# Fitting a minibinder to a ricin B lectin domain

The surface this binder covers is a patch of strands and loops, with an exposed tryptophan, a nearby phenylalanine and a scattering of charged and polar side chains. It belongs to a ricin B lectin domain-containing protein from Rhizoctonia solani.

Target sequence: MTIEPGIYQIKNHASWTTLDETTDGAGVIHGWQQTNEPNQYWEVSLGDDGNYAIHNIASRSFLSAEGAHDASKVIVSRDKIFWHLDQHPEGWVYITQPDTGLVVDLDNGNADDGTSINLWGRNDDFKHQQWFFERV

Starting minibinder, 63 residues: QRLTAEEVREEAAREVRRRAAEEGGSSETLRRLLPEMVEAVARRLGVPELEAFRGLQEARRAQ

Predicted starting complex, target first:
């Protein structure tokens, strides 16, 4: 299954909060209530190998990670990197680091604003690793 | 037999009103209850949680 290129809000299955980049210039990635501001909009574009770049509309930075191990912080970077978007037939997506298979994970599925987002080993029972890409 | 988006939205609107009456209708309260409302609507109608969530979004826009 493929994600159509476009601009999306990306919402967590556990909390229904969004993938959000802070507006204060710090470039922090966290879970945040839906505000419908550009810092919650992500341009999703297809690369040559079938993986996707995920580009914040407000900052122009790319979704990335600090490392390639459990608990690696999800960040933004000027460097364009690609994610494997593994879409389940029911619609949710695992945002997957290609080399490791680690997935973007909302800490304990917490709905509080400012909740940490890191890479973790995939577990198909964890709603907090499942993201709905909703076209803006 | 599948439900229409309108039928899901109508049930979602009822769930919002029920929670508002029981727990308070402030935006913050309803936001924090969103996962519970999604589960309730999905379970009551037998639809996937994404469909229930979309119905709740539409119902909240109408408030």
């Amino acid at each position: 299954m493929t994600i159509e290129p476009g601009i999306y809000q990306i919402k967590n299955h556990a909390s229904w909060t969004t993938l959000d980049e802070t507006t204060d210039g710090a470039g922090v990635i966290h879970g945040w209530q839906q505000t419908n501001e550009p810092n919650q909009y992500w341009e999703v574009s297809l690369g040559d190998d079938g993986n996707y770049a995920i580009h914040n509309i407000a900052s122009r930075s790319f979704l990335s990670a600090e490392g390639a191990h459990d608990a690696s912080k999800v960040i933004v970077s000027r460097d364009k990197i690609f994610w494997h978007l593994d879409q389940h037939p029911e619609g949710w997506v695992y945002i997957t680091q290609p080399d490791t298979g680690l997935v973007v994970d909302l800490d304990n599925g917490n709905a509080d604003d400012g909740t940490s987002i890191n890479l973790w080993g995939r577990n198909d029972d964890f709603k907090h690793q499942q993201w709905f890409f909703e076209r803006v | 037999q599948r439900l229409t988006a309108e039928e899901v939205r109508e049930e979602a609107a009822r769930e919002v009103r029920r929670r508002a009456a029981e727990e308070g209708g402030s935006s913050e309260t309803l936001r924090r209850l969103l996962p519970e409302m999604v589960e309730a609507v999905a379970r009551r109608l037998g639809v996937p949680e994404l469909e229930a969530f979309r119905g709740l979004q539409e119902a909240r826009r109408a408030q």

The binder's second and third helices lay Leu34, Pro35, Val38, Leu50 and Phe53 against target Trp16, while salt bridges reach target Asp112, Asp113, Lys127 and Glu134. Each mutant is compared with its parent, the best design so far. All structures and binding effects here are computed rather than measured.

## 1. Glu49→Asn

What does Glu49→Asn do in the binder's third helix? The modelled interaction gets much weaker. Glu49 forms a salt bridge with target Lys127, which a shorter, neutral asparagine cannot make. The mutant has no reliable placement on the target, however, so the bridge is only one possible explanation.

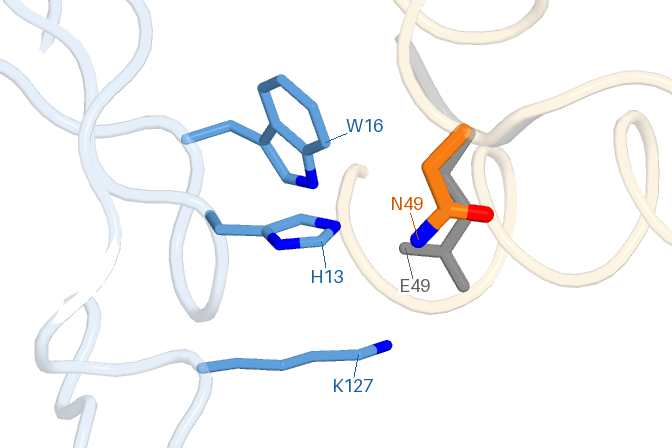
Glu49→Asn is overlaid on the parent's pose, with the old side chain gray, the new one orange and target His13, Trp16 and Lys127 blue. Here and below, any dashes link polar atoms that lie close in one sampled model; the discussion ignores those that don't recur across predictions.

## 2. Arg31→Gln and Pro35→Met

How does the second helix take Arg31→Gln with Pro35→Met? The pair greatly weakens the modelled interaction. In the parent, Arg31 touches target Gln33, hydrogen-bonds to the Ala111 backbone and pairs with Asp113, while Pro35 rests against target Ser15 and Trp16. The mutant's contacts are uncertain, and neither mutation can be blamed alone.

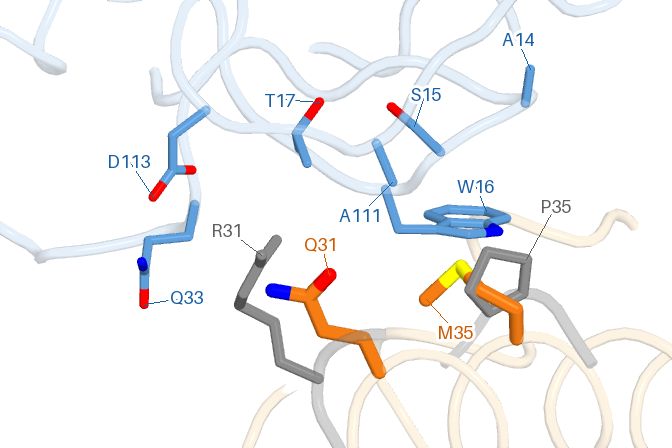
Arg31→Gln and Pro35→Met are overlaid on the parent's pose near target Ser15, Trp16, Gln33 and Asp113.

## 3. Arg32→Phe

What if Arg32→Phe trades a charge for a ring? The modelled interaction becomes far weaker. Arg32 pairs with Asp112 in a target loop, and the mutant finds no convincing position. Presumably a hydrocarbon ring is a poor partner for that carboxylate.

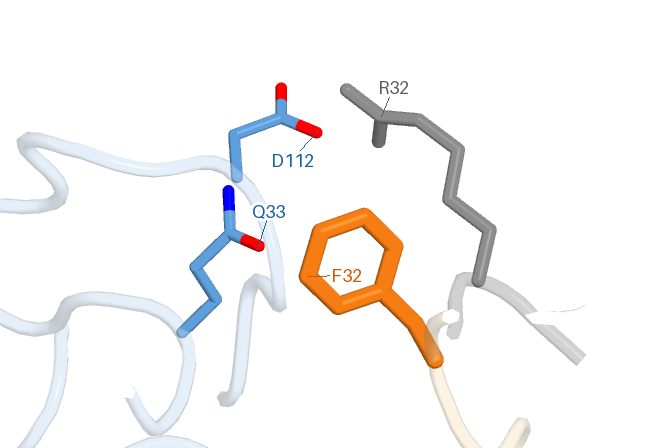
Arg32→Phe is overlaid on the parent's pose beside target Gln33 and Asp112.

## 4. Phe53→Asp

And if Phe53→Asp trades a ring for a charge? This weakens the modelled interaction sharply. Phe53, on the third helix, lies against target Lys11 and Trp16; where the aspartate would sit is unresolved. Even with a lysine nearby, stripping water from a carboxylate beside tryptophan may be costly.

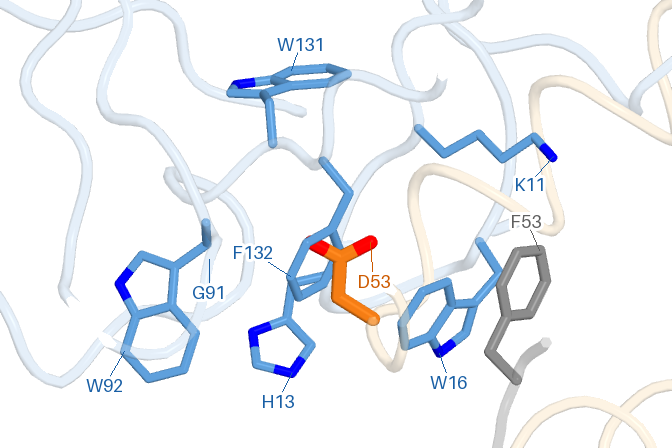
Phe53→Asp is overlaid on the parent's pose near target Lys11, Trp16 and Phe132.

## 5. Arg31→Tyr and Phe53→Leu

What comes of combining Arg31→Tyr with Phe53→Leu? The modelled interaction gets weaker. Tyrosine cannot reproduce arginine's salt bridge to target Asp113, and leucine alters the side chain that faced target Lys11 and Trp16. No dependable structure emerges, and either change could be responsible.

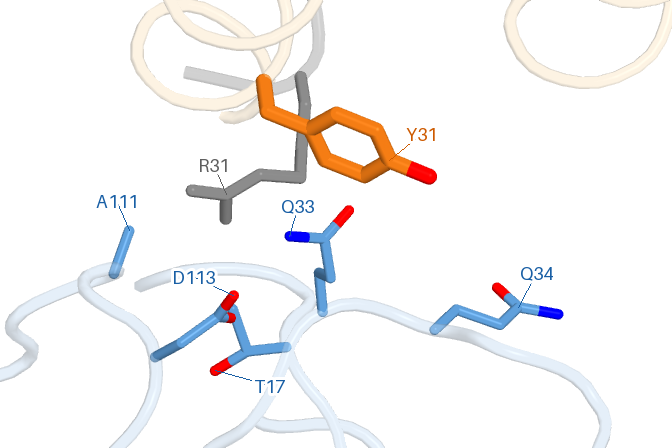
Arg31→Tyr is shown with target Gln33, Ala111 and Asp113.

## 6. Leu50→Val and Phe53→His

How do Leu50→Val and Phe53→His fare together? The modelled interaction stays about the same, and the parent is retained. Valine keeps leucine's contacts with target Trp16 and Phe132, and histidine keeps phenylalanine's with Lys11 and Trp16. In this combination, at least, position 53 accepts a more polar residue.

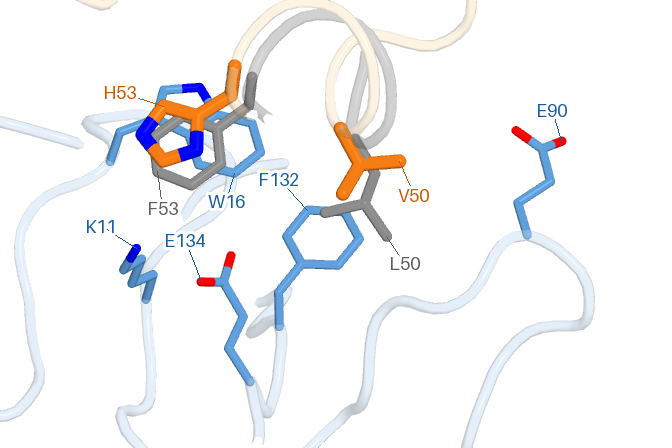
Leu50→Val and Phe53→His appear with target Lys11, Trp16 and Phe132.

## 7. Val38→Tyr and Phe53→Val

Suppose Val38→Tyr and Phe53→Val shift bulk from the third helix to the second: what follows? A much weaker modelled interaction. Both original residues touch target Trp16, and the mutant cannot be placed with confidence. Crowding at 38, a poor fit at 53 or both could account for it.

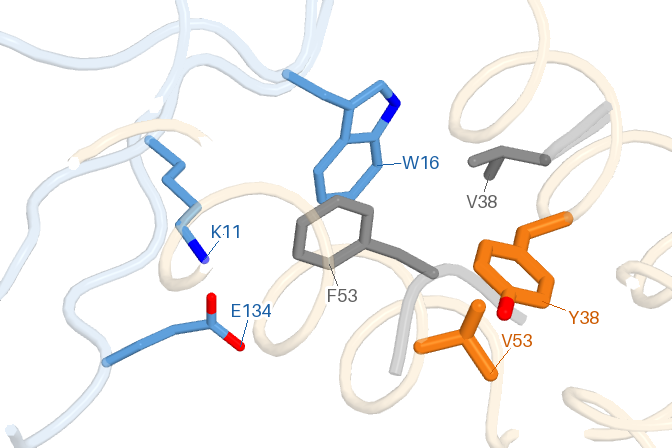
Val38→Tyr and Phe53→Val are overlaid on the parent's pose near target Lys11, Trp16 and Glu134.

## 8. Leu34→Ile

Does moving a methyl branch, as in Leu34→Ile, matter? The modelled interaction gets stronger, and this mutant becomes the parent. Both isomers lean on target Trp16 from the second helix. Isoleucine may fit the ring more closely, though the contacts alone do not explain the gain.

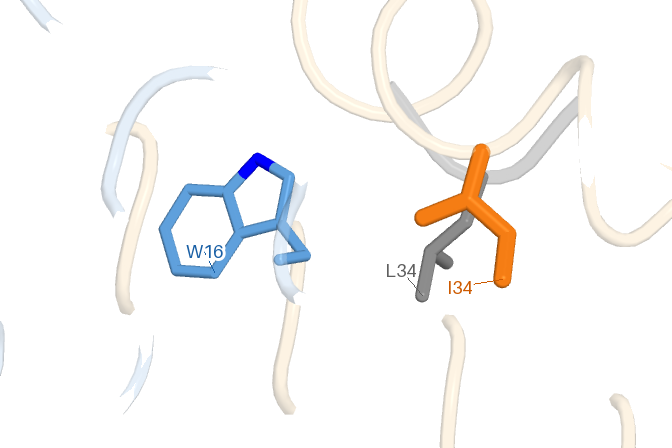
Leu34→Ile is shown beside target Trp16.

## 9. Glu39→Lys and Arg54→Ile

What happens with Glu39→Lys and Arg54→Ile? Together they leave the modelled interaction far weaker. Glu39 pairs with target Lys127, and Arg54 with target Glu134. One charge is now reversed and the other removed, and the binder's position becomes uncertain. Losing these pairings is a likely cause, though their shares cannot be separated.

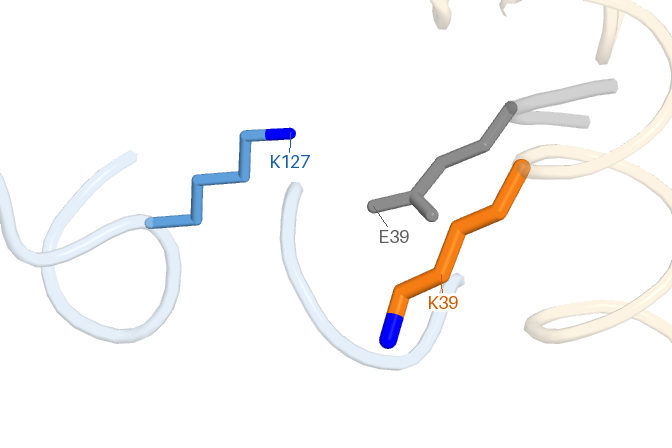
Glu39→Lys is shown beside target Lys127.

## 10. Phe53→Asn

Where does a small amide, Phe53→Asn, take the design? The modelled interaction gets much stronger, and Asn53 joins Ile34 in the parent. Asparagine still touches target Trp16 but no longer Lys11. Elsewhere, binder Leu50 gains contact with target Glu134, binder Gln57 exchanges its hydrogen bond to target Gln34 for packing, and binder Glu49 loses its bridge to target Lys127.

These scattered changes suggest that the third helix resettles. Aspartate is nearly the same size yet fared poorly in the earlier parent, so neutrality probably matters here.

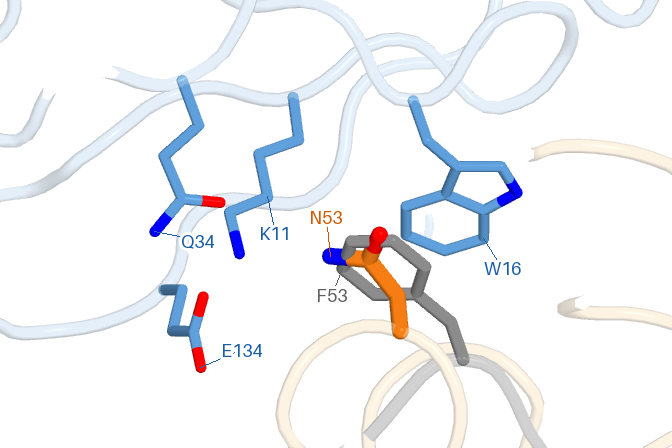
Phe53→Asn appears with target Lys11, Trp16, Gln34 and Glu134.

## 11. Leu56→Ile and Arg60→Leu

What about Leu56→Ile and Arg60→Leu, farther along the third helix? They strengthen the modelled interaction, and both are carried forward. Position 56 makes no lasting target contact before or after, and leucine gives up Arg60's marginal brush with target Gln33. The contacts do not explain this gain, and neither mutation can claim it alone.

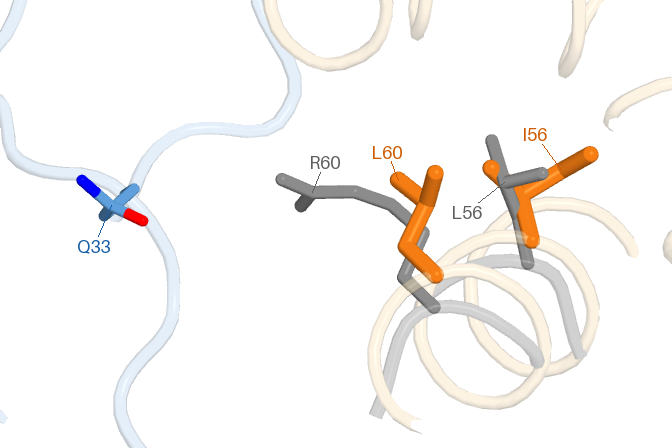
Leu56→Ile and Arg60→Leu are shown with target Gln33.

## 12. Gln57→Asp

Does Gln57→Asp shift the balance? The modelled interaction is essentially unchanged, so Gln57 stays. Packing against target Gln34 gives way to a hydrogen bond, and binder Arg61 adds another to that residue's backbone. Such bonds compete with water, which may explain why they bring no clear benefit.

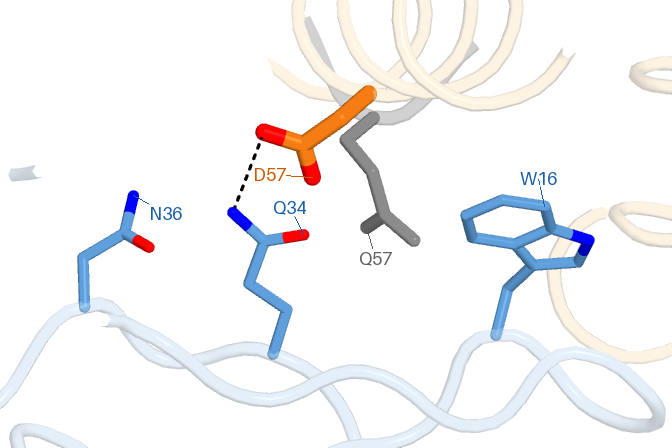
Gln57→Asp appears with target Trp16, Gln34 and Asn36.

## 13. Pro35→Ile

What does Pro35→Ile do on its own? It makes the modelled interaction much weaker. Isoleucine touches target Ser15 as proline does, and binder Arg31 gains packing against target Ala111, but binder Glu39 loses its bridge to target Lys127. Proline restricts the backbone and may set a helix geometry that suits this surface.

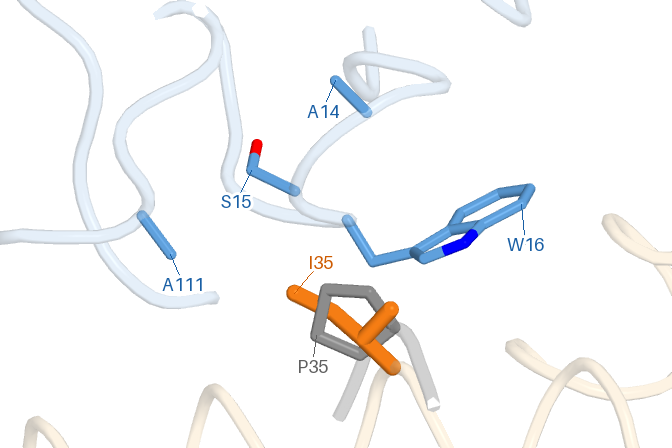
Pro35→Ile is shown with target Ala14, Ser15, Trp16 and Ala111.

## 14. Val38→Met and Arg61→Phe

How do Val38→Met and Arg61→Phe compare with the parent? The modelled interaction comes out weaker. Arg61 only grazes target Gln34 and Asn36, whereas phenylalanine lies against both and Thr35. Methionine still meets target Trp16, and binder Gln57 gains a hydrogen bond to target Gln34. On the second helix, however, Pro35 loses target Ser15 and Glu39 loses target Lys127.

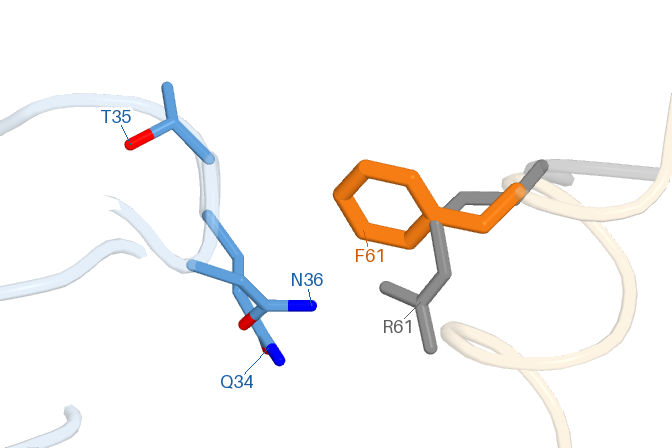
Arg61→Phe appears with target Gln34, Thr35 and Asn36.

## 15. Val38→Met

What, then, does Val38→Met do alone? Again the modelled interaction gets weaker. Contact with target Trp16 persists, the same Gln57 hydrogen bond appears, and the same contacts with target Ser15 and Lys127 vanish. Methionine is therefore enough to produce these shifts, perhaps because its length displaces the second helix.

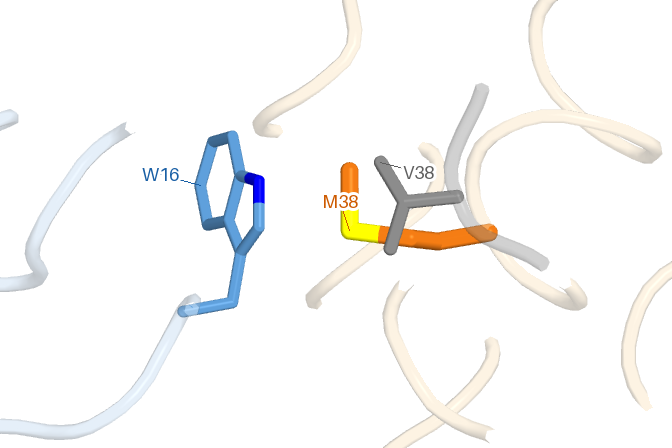
Val38→Met is shown beside target Trp16.

## 16. Asn53→Asp and Gln57→Ala

What follows when Asn53→Asp and Gln57→Ala replace two amides? The modelled interaction weakens greatly. The parent's residues touch target Trp16 and Gln34 respectively, while the mutant has no trustworthy arrangement. This fits the earlier result for aspartate at 53, although shortening Gln57 may contribute.

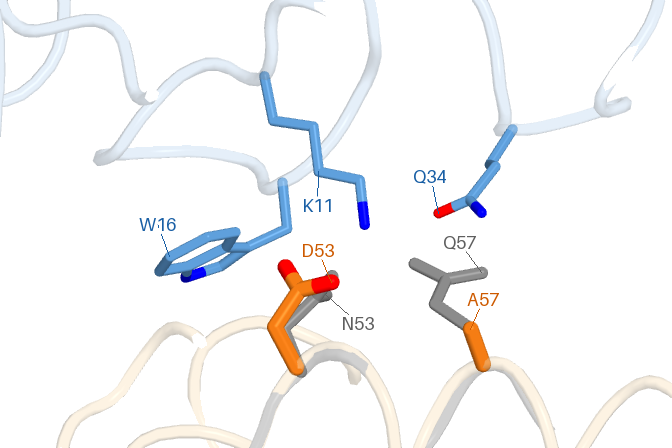
Asn53→Asp and Gln57→Ala are overlaid on the parent's pose near target Lys11, Trp16 and Gln34.

## 17. Val38→Thr and Gln57→Val

How does the interface respond to Val38→Thr with Gln57→Val? The modelled interaction holds roughly level, and the parent stands. The new residues keep the contacts with target Trp16 and Gln34 respectively, and binder Glu49 gains packing against target His13. Threonine resembles valine in shape, suggesting that size matters more than strict hydrophobicity at 38.

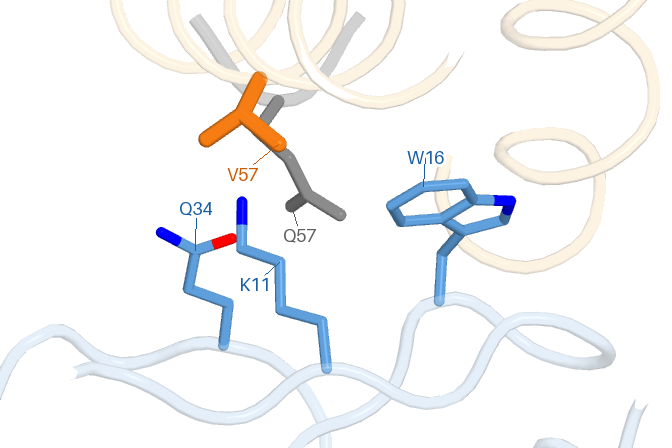
Gln57→Val appears with target Lys11, Trp16 and Gln34.

## What this target wants from a binder

The best design carries Leu34→Ile, Phe53→Asn, Leu56→Ile and Arg60→Leu. Its modelled interaction is much stronger than the starting design's, and its interface is predicted with confidence.

Final sequence: QRLTAEEVREEAAREVRRRAAEEGGSSETLRRLIPEMVEAVARRLGVPELEANRGIQEALRAQ

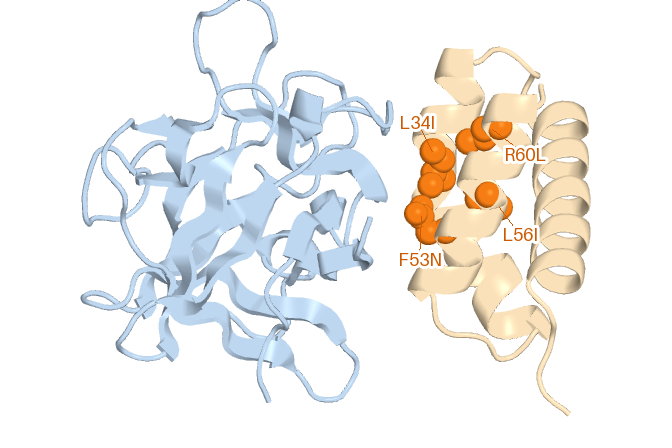
The final complex shows the target in pale blue and the binder in pale orange, with side chains that differ from the start as orange spheres.

The predictions favor a close fit around target Trp16: isoleucine at binder position 34, a compact branched residue at 38, neutral asparagine at 53, and leucine at 50, which also reaches target Phe132 and Glu134. They favor keeping proline at 35, against target Ser15.

Around that center they favor complementary charges, with binder Arg31, Arg32, Glu39 and Arg54 facing target Asp113, Asp112, Lys127 and Glu134 respectively, although only Arg32 is tested alone. Binder Glu49 is also preferred to asparagine; it ends up hydrogen-bonded to target His13 and resting against Trp16. Position 57 appears more tolerant, and Ile56 and Leu60 are favored as a pair without steady target contact.

The predictions argue against aspartate at 53, long or bulky residues at 38, and removing or reversing those surrounding charges. Added contacts alone do not ensure a stronger predicted interaction, especially when existing ones are lost.